# A nanobody against a helix and strand edge of an AsnC/Lrp domain

A tyrosine projected from a helix of the target, beside the exposed edge of a β-strand. That target was a transcription regulator AsnC/Lrp ligand binding domain-containing protein, and the binder was a nanobody. All structures and outcomes here came from computed predictions, not from measurements.

Target sequence: MVIGVTMINVVPGQEKATYSELCDLDGVKEVYHVFGEYDFVAVIDVQGLSALNKLVDHIRENKSVTATKTVVGAEL

Starting binder: QVQLVESGGGLVQAGGSLRLSCAASGSFRSIHVMGWYRQAPGKQREVVATSYRSGRLYYADSVKGRFTISRDNDKNTVDLQMNNLKPEDTADYYCRAVIELEEGHARQYWGQGTQVTVSS

Co-folded model of the target and the binder:
């Protein structure tokens, strides 16, 4: 089990459609629409780093997505 | 605050049918995705069928033609009709939903699971 946190920016005007697409993704645990540097934060819960990388790559392939930044959960 | 409750599992002979049901209750704005997953002993949880907000449906190859997912947005339920059941369908079945709690905030929820046992 791997937790990823992906911050996402989208083309202006595409927020609603992209939000719905993020909520449709298998492996998405939580989605926040936020103010600030990014438009969305998605919390991802998947089986291993390979699955995380594939899901993030899928998000980046979305034409409405202009930027992503992903951090991986670490144990304390 | 939000709960998913499954029902309809049990023991059935190969070739038989079962209908699973999952109801969402609590305080929330809307439901985006509802679907069914299963986990057999010693295996990873896998998707069985998904009903998307758009009305689009997904089925795993192993269940196509035998299982039918249906969703009732008025009752906030999702059902899985399972026909022509096989021993390999034996698993714990879990309801999953992605639910919008408030505008711009959605979270996944899981049910407790319901056991399906298909005897040969």
């Amino acid at each position: 089990m791997v937790i990823g946190v992906t911050m996402i920016n989208v083309v202006p005007g595409q927020e609603k459609a992209t939000y719905s697409e993020l909520c449709d993704l298998d492996g998405v645990k939580e989605v926040y629409h936020v103010f600030g540097e990014y438009d969305f934060v998605a919390v991802i819960d998947v089986q291993g780093l390979s699955a995380l990388n594939k899901l993030v790559d899928h998000i980046r392939e979305n034409k409405s997505v202009t930027a992503t930044k992903t951090v991986v959960g670490a144990e304390l | 605050q939000v709960q998913l409750v499954e029902s309809g599992g049990g023991l059935v002979q190969a070739g038989g049918s079962l209908r699973l049901s999952c109801a969402a209750s609590g305080s929330f704005r809307s439901i985006h995705v509802m679907g069914w997953y299963r986990q057999a002993p010693g295996k990873q949880r896998e998707v069985v069928a998904t009903s998307y907000r758009s009305g689009r449906l997904y089925y795993a190859d192993s269940v196509k033609g035998r299982f039918t997912i249906s969703r009732d947005n008025d009752k906030n339920t999702v059902d899985l009709q399972m026909n022509n059941l096989k021993p390999e369908d034996t698993a714990d079945y879990y309801c999953r939903a992605v639910i919008e709690l408030e505008e711009g905030h959605a979270r996944q929820y899981w049910g407790q699971g319901t056991q399906v046992t298909v005897s040969s």

Numbering runs sequentially along each chain rather than following an antibody scheme, and residues belong to the binder unless marked as the target's. Initially, the backbones of Gly104, Ala106 and Gln108 in the CDR3 loop paired with the target strand at His33, Val31 and Lys29. All three CDR loops met the target helix bearing the tyrosine, Tyr19. Each mutant was made from, and compared with, the best design so far, called the reference.

## The CDR3 strand and the CDR2 flank

The first mutant changed tyrosine 52 to isoleucine and alanine 106 to isoleucine. Tyr52 had rested against target Asp24, while the Ala106 backbone hydrogen-bonded to target Tyr19 and Val31. The pair hurt predicted binding. No reliable pose emerged, perhaps because branched isoleucine crowded the paired strands, although either change could have been responsible.

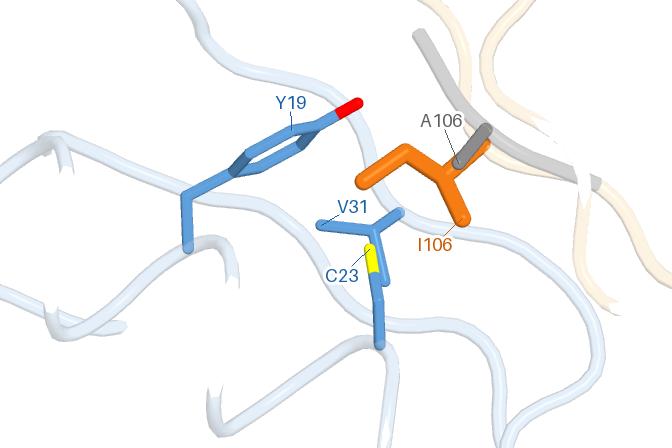
Alanine 106 to isoleucine, overlaid on the earlier pose near target Tyr19, Cys23 and Val31, with the old side chain gray, the new orange and target residues blue. In every panel, a dashed line is a polar contact in that particular model; the discussion ignores those that don't recur across predictions.

Next came arginine 96 to methionine and glycine 104 to tryptophan. Arg96 had hydrogen-bonded to the backbone of target Val28, and Gly104 to that of target His33. This mutant was predicted to enhance affinity and became the reference. Trp104 kept the backbone bond and lay against target Glu15, Lys16, Tyr19, His33 and Phe40. Met96 made no lasting contact, and Val98 loosened from target Cys23. Burial of the broad indole ring plausibly outweighed those losses.

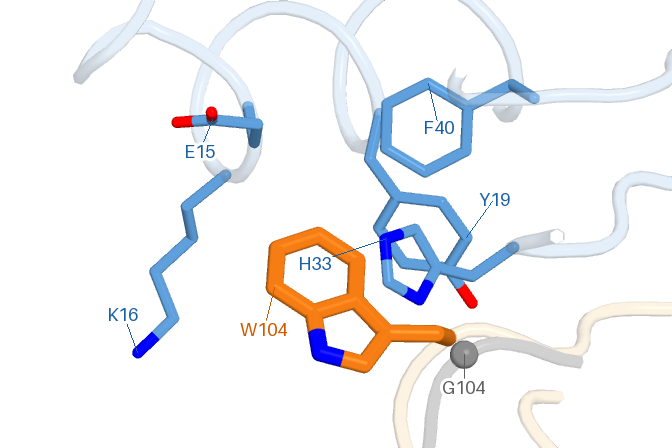
Glycine 104 to tryptophan, among target Glu15, Lys16, Tyr19, His33 and Phe40.

Tyrosine 52 to lysine and tryptophan 104 to tyrosine altered the contact with target Asp24 and the newly occupied pocket. In summary, the prediction was a large setback. The binder could not be placed with confidence. Tyrosine may have filled the pocket less well, and a positive charge near the aspartate evidently offered no rescue.

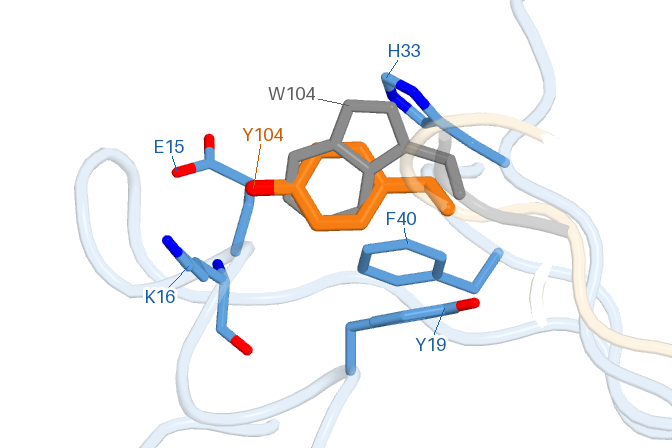
Tryptophan 104 to tyrosine, among target Glu15, Lys16, Tyr19, His33 and Phe40.

Arginine 53 to leucine accompanied glutamate 102 to arginine. Arg53 in CDR2 had no persistent target contact, and Glu102 in CDR3 only grazed target Tyr19. Against the reference, the computed outcome was a gain, and both changes were carried forward. Neither new side chain engaged the target steadily, so contacts did not explain the result.

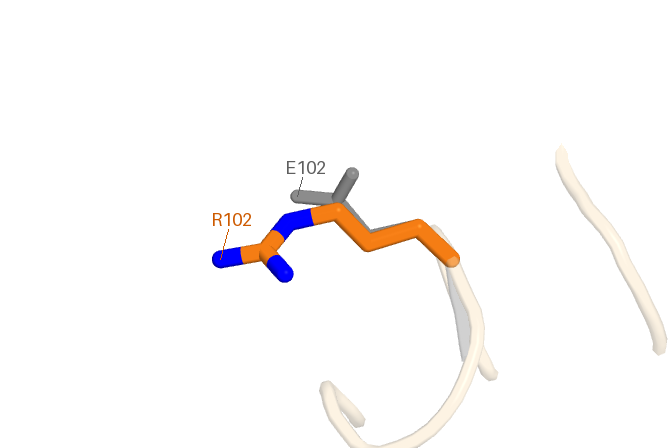
Glutamate 102 to arginine, with no target residue near enough to draw.

Alanine 106 to proline changed the residue whose backbone paired with target Val31. The predicted verdict was that binding worsened greatly, and no dependable pose remained. Proline lacks an amide hydrogen and constrains the backbone, so it probably disrupted strand pairing at a closely fitted position.

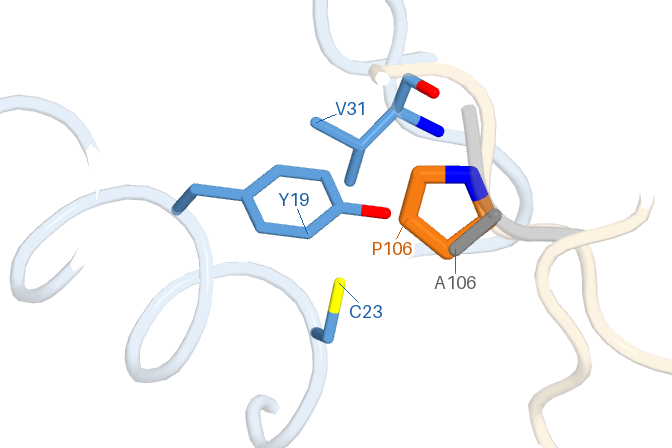
Alanine 106 to proline, overlaid on the earlier pose near target Tyr19, Cys23 and Val31.

Tyrosine 52 to leucine replaced the ring against target Asp24, while arginine 102 to tyrosine replaced a residue without a stable partner. Binding was expected to be far weaker than the reference's. The pose was uncertain, but loss of the flat ring at position 52 was a reasonable suspect.

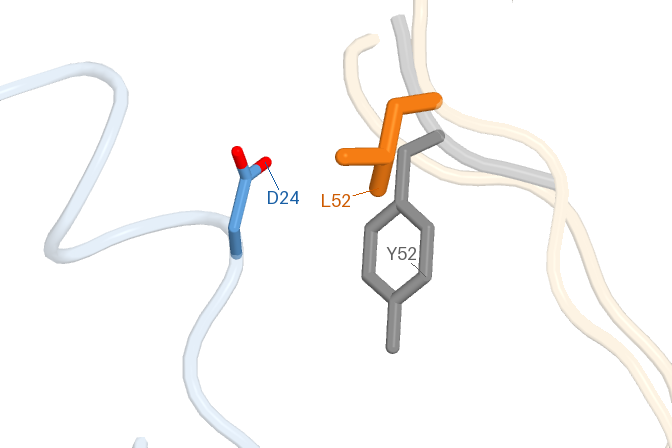
Tyrosine 52 to leucine, beside target Asp24.

Valine 98 to alanine was combined with glutamine 108 to glutamate. Val98 had brushed target Cys23, and Gln108 lay against target Lys29, sharing a backbone hydrogen bond. The combination badly hurt modelled binding and left no convincing pose. Although glutamate might attract that lysine, the target's Asp26 and Glu30 could have made added negative charge unwelcome.

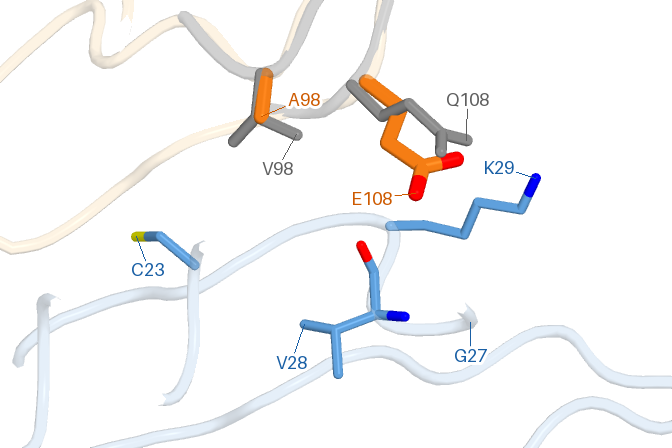
Glutamine 108 to glutamate and valine 98 to alanine, overlaid on the earlier pose near target Cys23, Val28 and Lys29.

Tryptophan 104 to tyrosine and alanine 106 to tyrosine changed both the pocket residue and the partner of target Val31. This mutant was predicted to lower affinity sharply. Its placement was unresolved, possibly reflecting too little bulk at position 104, too much at 106, or both.

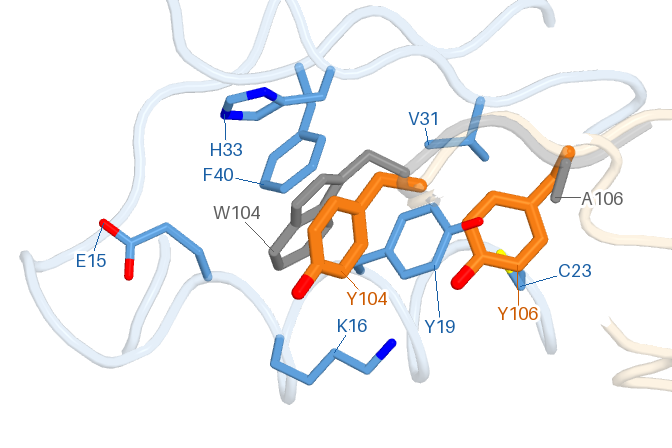
Tryptophan 104 to tyrosine and alanine 106 to tyrosine, overlaid on the earlier pose near target Tyr19, Val31, His33 and Phe40.

## The helix end and its adjoining loop

Histidine 32 to isoleucine altered a CDR1 contact with target Cys23, and glutamine 108 to tyrosine altered the partner of target Lys29. The computed result amounted to a large setback. No trustworthy pose was found. Both positions may have needed their polar groups, but the effects could not be separated.

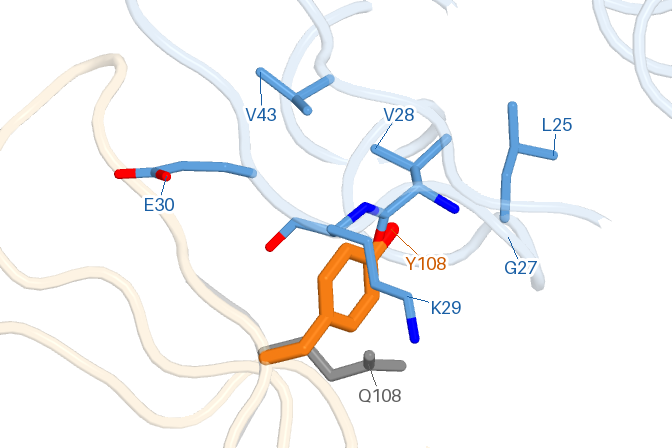
Glutamine 108 to tyrosine, overlaid on the earlier pose near target Val28, Lys29 and Glu30.

Methionine 96 to arginine put the original residue in place of one with no lasting target contact. Relative to the reference, the predicted outcome was a gain, and the change was kept. Arg96 again bonded to the backbone of target Val28, and framework Tyr37 settled against target Asp26. Arginine probably helped by donating a hydrogen bond that methionine could not. This also pointed to Trp104 as the source of the earlier paired gain.

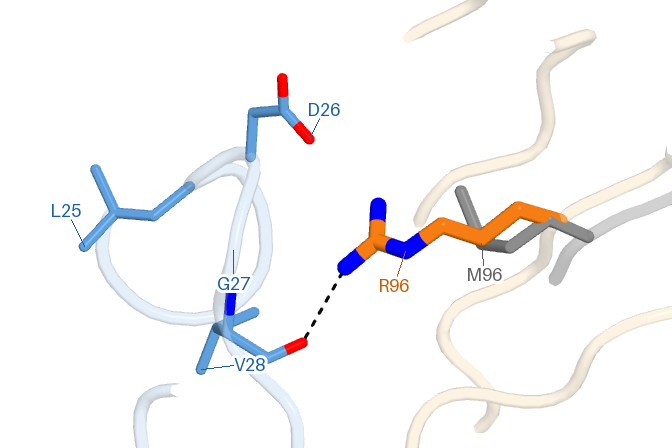
Methionine 96 to arginine, beside target Leu25, Asp26, Gly27 and Val28.

Valine 98 to glycine and glutamine 108 to glycine removed side chains touching target Cys23 and Lys29, respectively. The modelled verdict was much worsened binding, without a settled pose. Two glycines probably cost contact surface and made CDR3 too flexible to present an ordered strand.

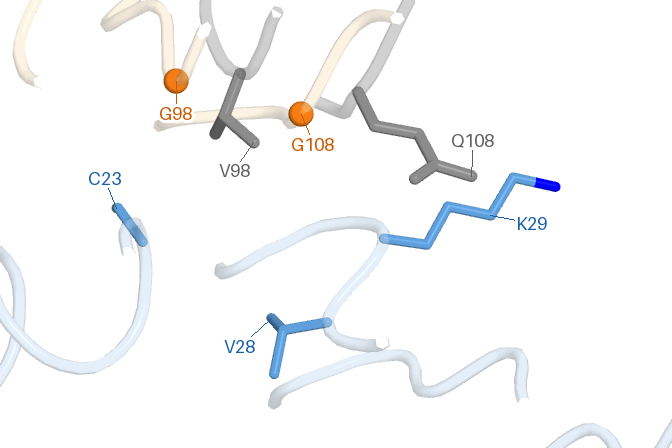
Glutamine 108 to glycine and valine 98 to glycine, near target Cys23, Val28 and Lys29.

Leucine 53 to arginine, at a position without steady contact, was paired with glutamine 108 to glutamate, opposite target Lys29. Expected binding was far weaker than the reference's. Glu108 preserved the contacts with that lysine, but Arg96 lost its bond to target Val28. The added charge may have disturbed the local polar interactions.

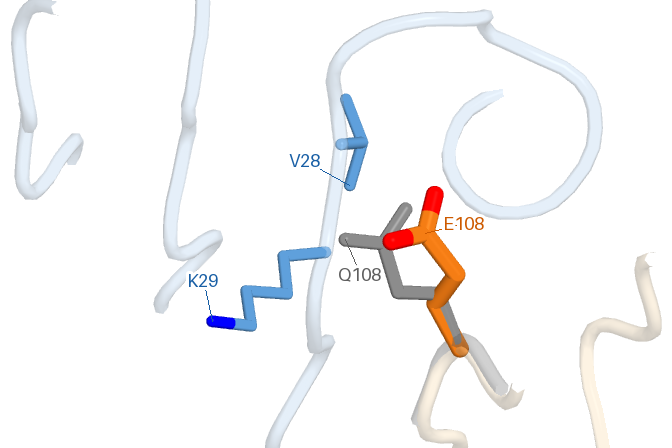
Glutamine 108 to glutamate, beside target Val28 and Lys29.

Glutamine 108 to glutamate was then combined with leucine 57 to isoleucine, another CDR2 position lacking a regular partner. These changes hurt predicted binding. Ile57 remained unengaged, Glu108 held target Lys29, and the Arg96 bond disappeared again. The repeated loss implicated glutamate, although it was never tested alone.

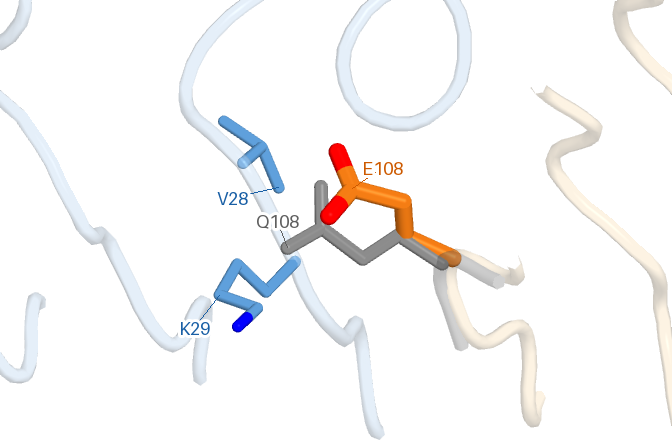
Target Val28 and Lys29 beside the change of glutamine 108 to glutamate.

## Around target Tyr19 and the strand edge

Tyrosine 52 to asparagine came with glutamate 100 to isoleucine. Tyr52 had touched target Asp24, while Glu100 leaned on and hydrogen-bonded to target Tyr19. The mutant was classed as strongly affinity-lowering in the prediction and had no reliable pose. Isoleucine could not supply that side-chain bond, which may have compounded removal of the ring.

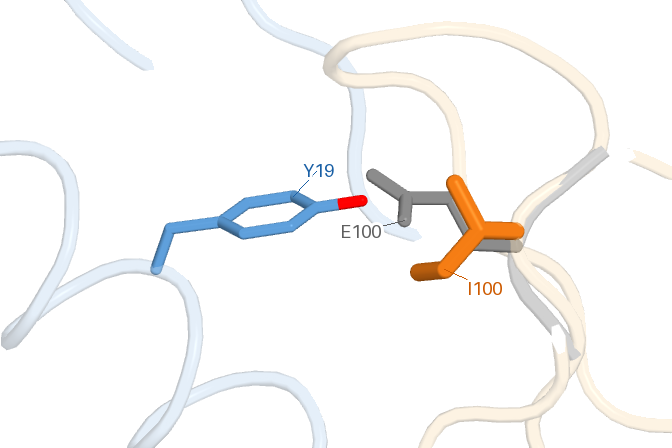
Glutamate 100 to isoleucine, beside target Tyr19.

Glutamate 100 to glutamine and glutamine 108 to glutamate moved a negative charge from beside target Tyr19 to beside target Lys29. Overall, this was a large predicted setback, leaving the binder's position uncertain. Net charge was unchanged, which suggested that the location of the charge mattered.

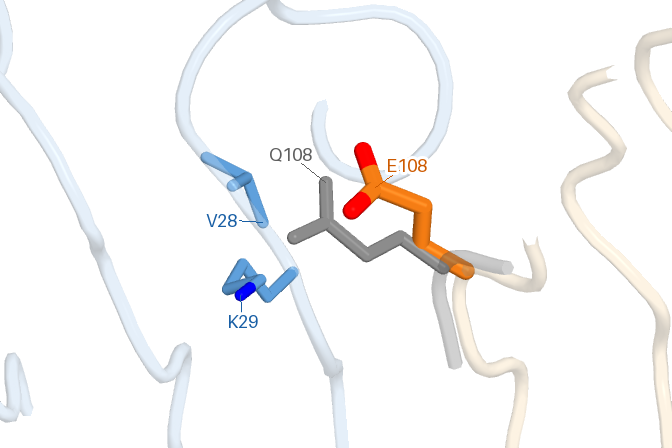
Glutamine 108 to glutamate, shown with target Val28 and Lys29.

Histidine 105 to asparagine accompanied glutamine 108 to histidine, opposite target Lys29. His105 had touched target Glu30 and Tyr32, hydrogen-bonding to the former and, through its backbone, to target Tyr19. Compared with the reference, the computed outcome was a heavy loss. No clear pose emerged. Asparagine may have been too small to replace the ring, though either change could have contributed.

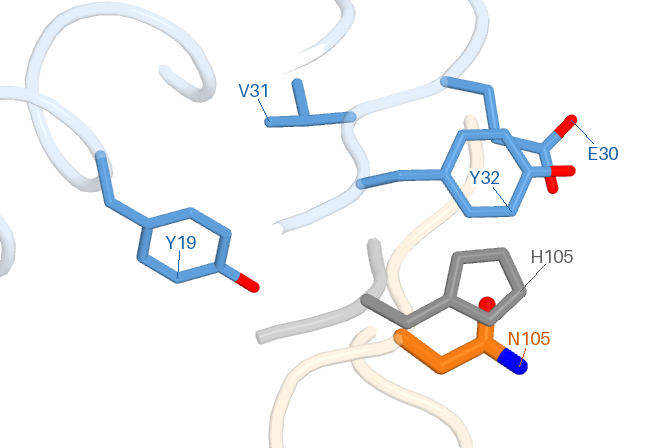
Histidine 105 to asparagine, overlaid on the earlier pose near target Tyr19, Glu30 and Tyr32.

Histidine 105 to lysine altered that same neighbor of target Glu30 and Tyr32 on its own. The predicted verdict was worsened binding. Lys105 retained the backbone bond to target Tyr19 and contact with target Tyr32, but lost target Glu30. Histidine's shape and hydrogen-bond geometry apparently mattered more than a flexible positive charge.

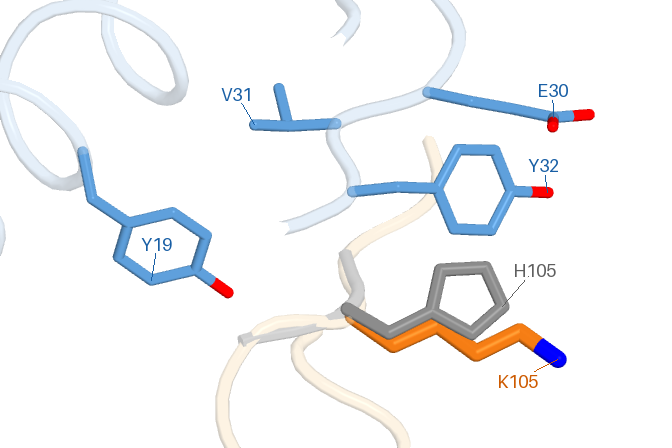
Histidine 105 to lysine, near target Tyr19, Glu30 and Tyr32.

Arginine 96 to tryptophan and alanine 106 to aspartate changed residues bonded to the target backbone at Val28 and Val31. Binding was expected to fall far below the reference's, and no credible pose remained. Tryptophan probably could not reproduce arginine's bond, while aspartate may have forced bulk and charge into a tight space.

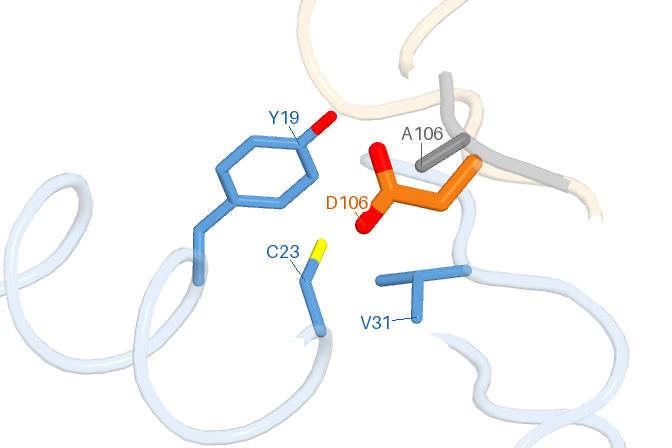
Alanine 106 to aspartate, overlaid on the earlier pose near target Tyr19, Cys23 and Val31.

## The whole interface

The best design carried arginine 53 to leucine, glutamate 102 to arginine and glycine 104 to tryptophan, with Arg96 restored. Its predicted binding was far better than the starting binder's, and its interface was modelled with moderate confidence.

Final binder: QVQLVESGGGLVQAGGSLRLSCAASGSFRSIHVMGWYRQAPGKQREVVATSYLSGRLYYADSVKGRFTISRDNDKNTVDLQMNNLKPEDTADYYCRAVIELREWHARQYWGQGTQVTVSS

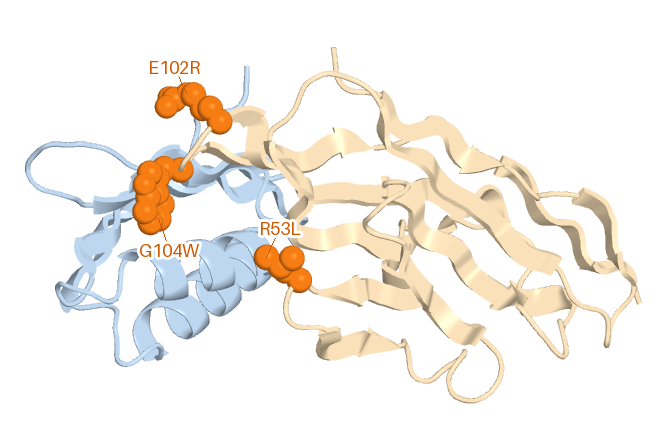
The final complex, with the target pale blue, the binder pale orange and side chains differing from the start as orange spheres.

The predictions favored a CDR3 strand paired with target Lys29, Val31 and His33. Along it, they preferred tryptophan at 104 for the pocket beside target Tyr19, histidine at 105 for target Glu30 and Tyr32, small alanine at 106 and neutral glutamine at 108. Arg96 secured the target's loop, and Arg107, never varied, formed a salt bridge with target Glu30. Against the helix, they favored keeping polar His32, aromatic Tyr52, hydrophobic Val98 and the hydrogen-bond acceptor Glu100, although these were changed only in pairs.

The clearest things to avoid were proline at 106, lysine at 105 and methionine at 96. Paired changes also argued against bulk or charge at 106, a smaller ring at 104, glutamate at 108 and glycines at 98 and 108.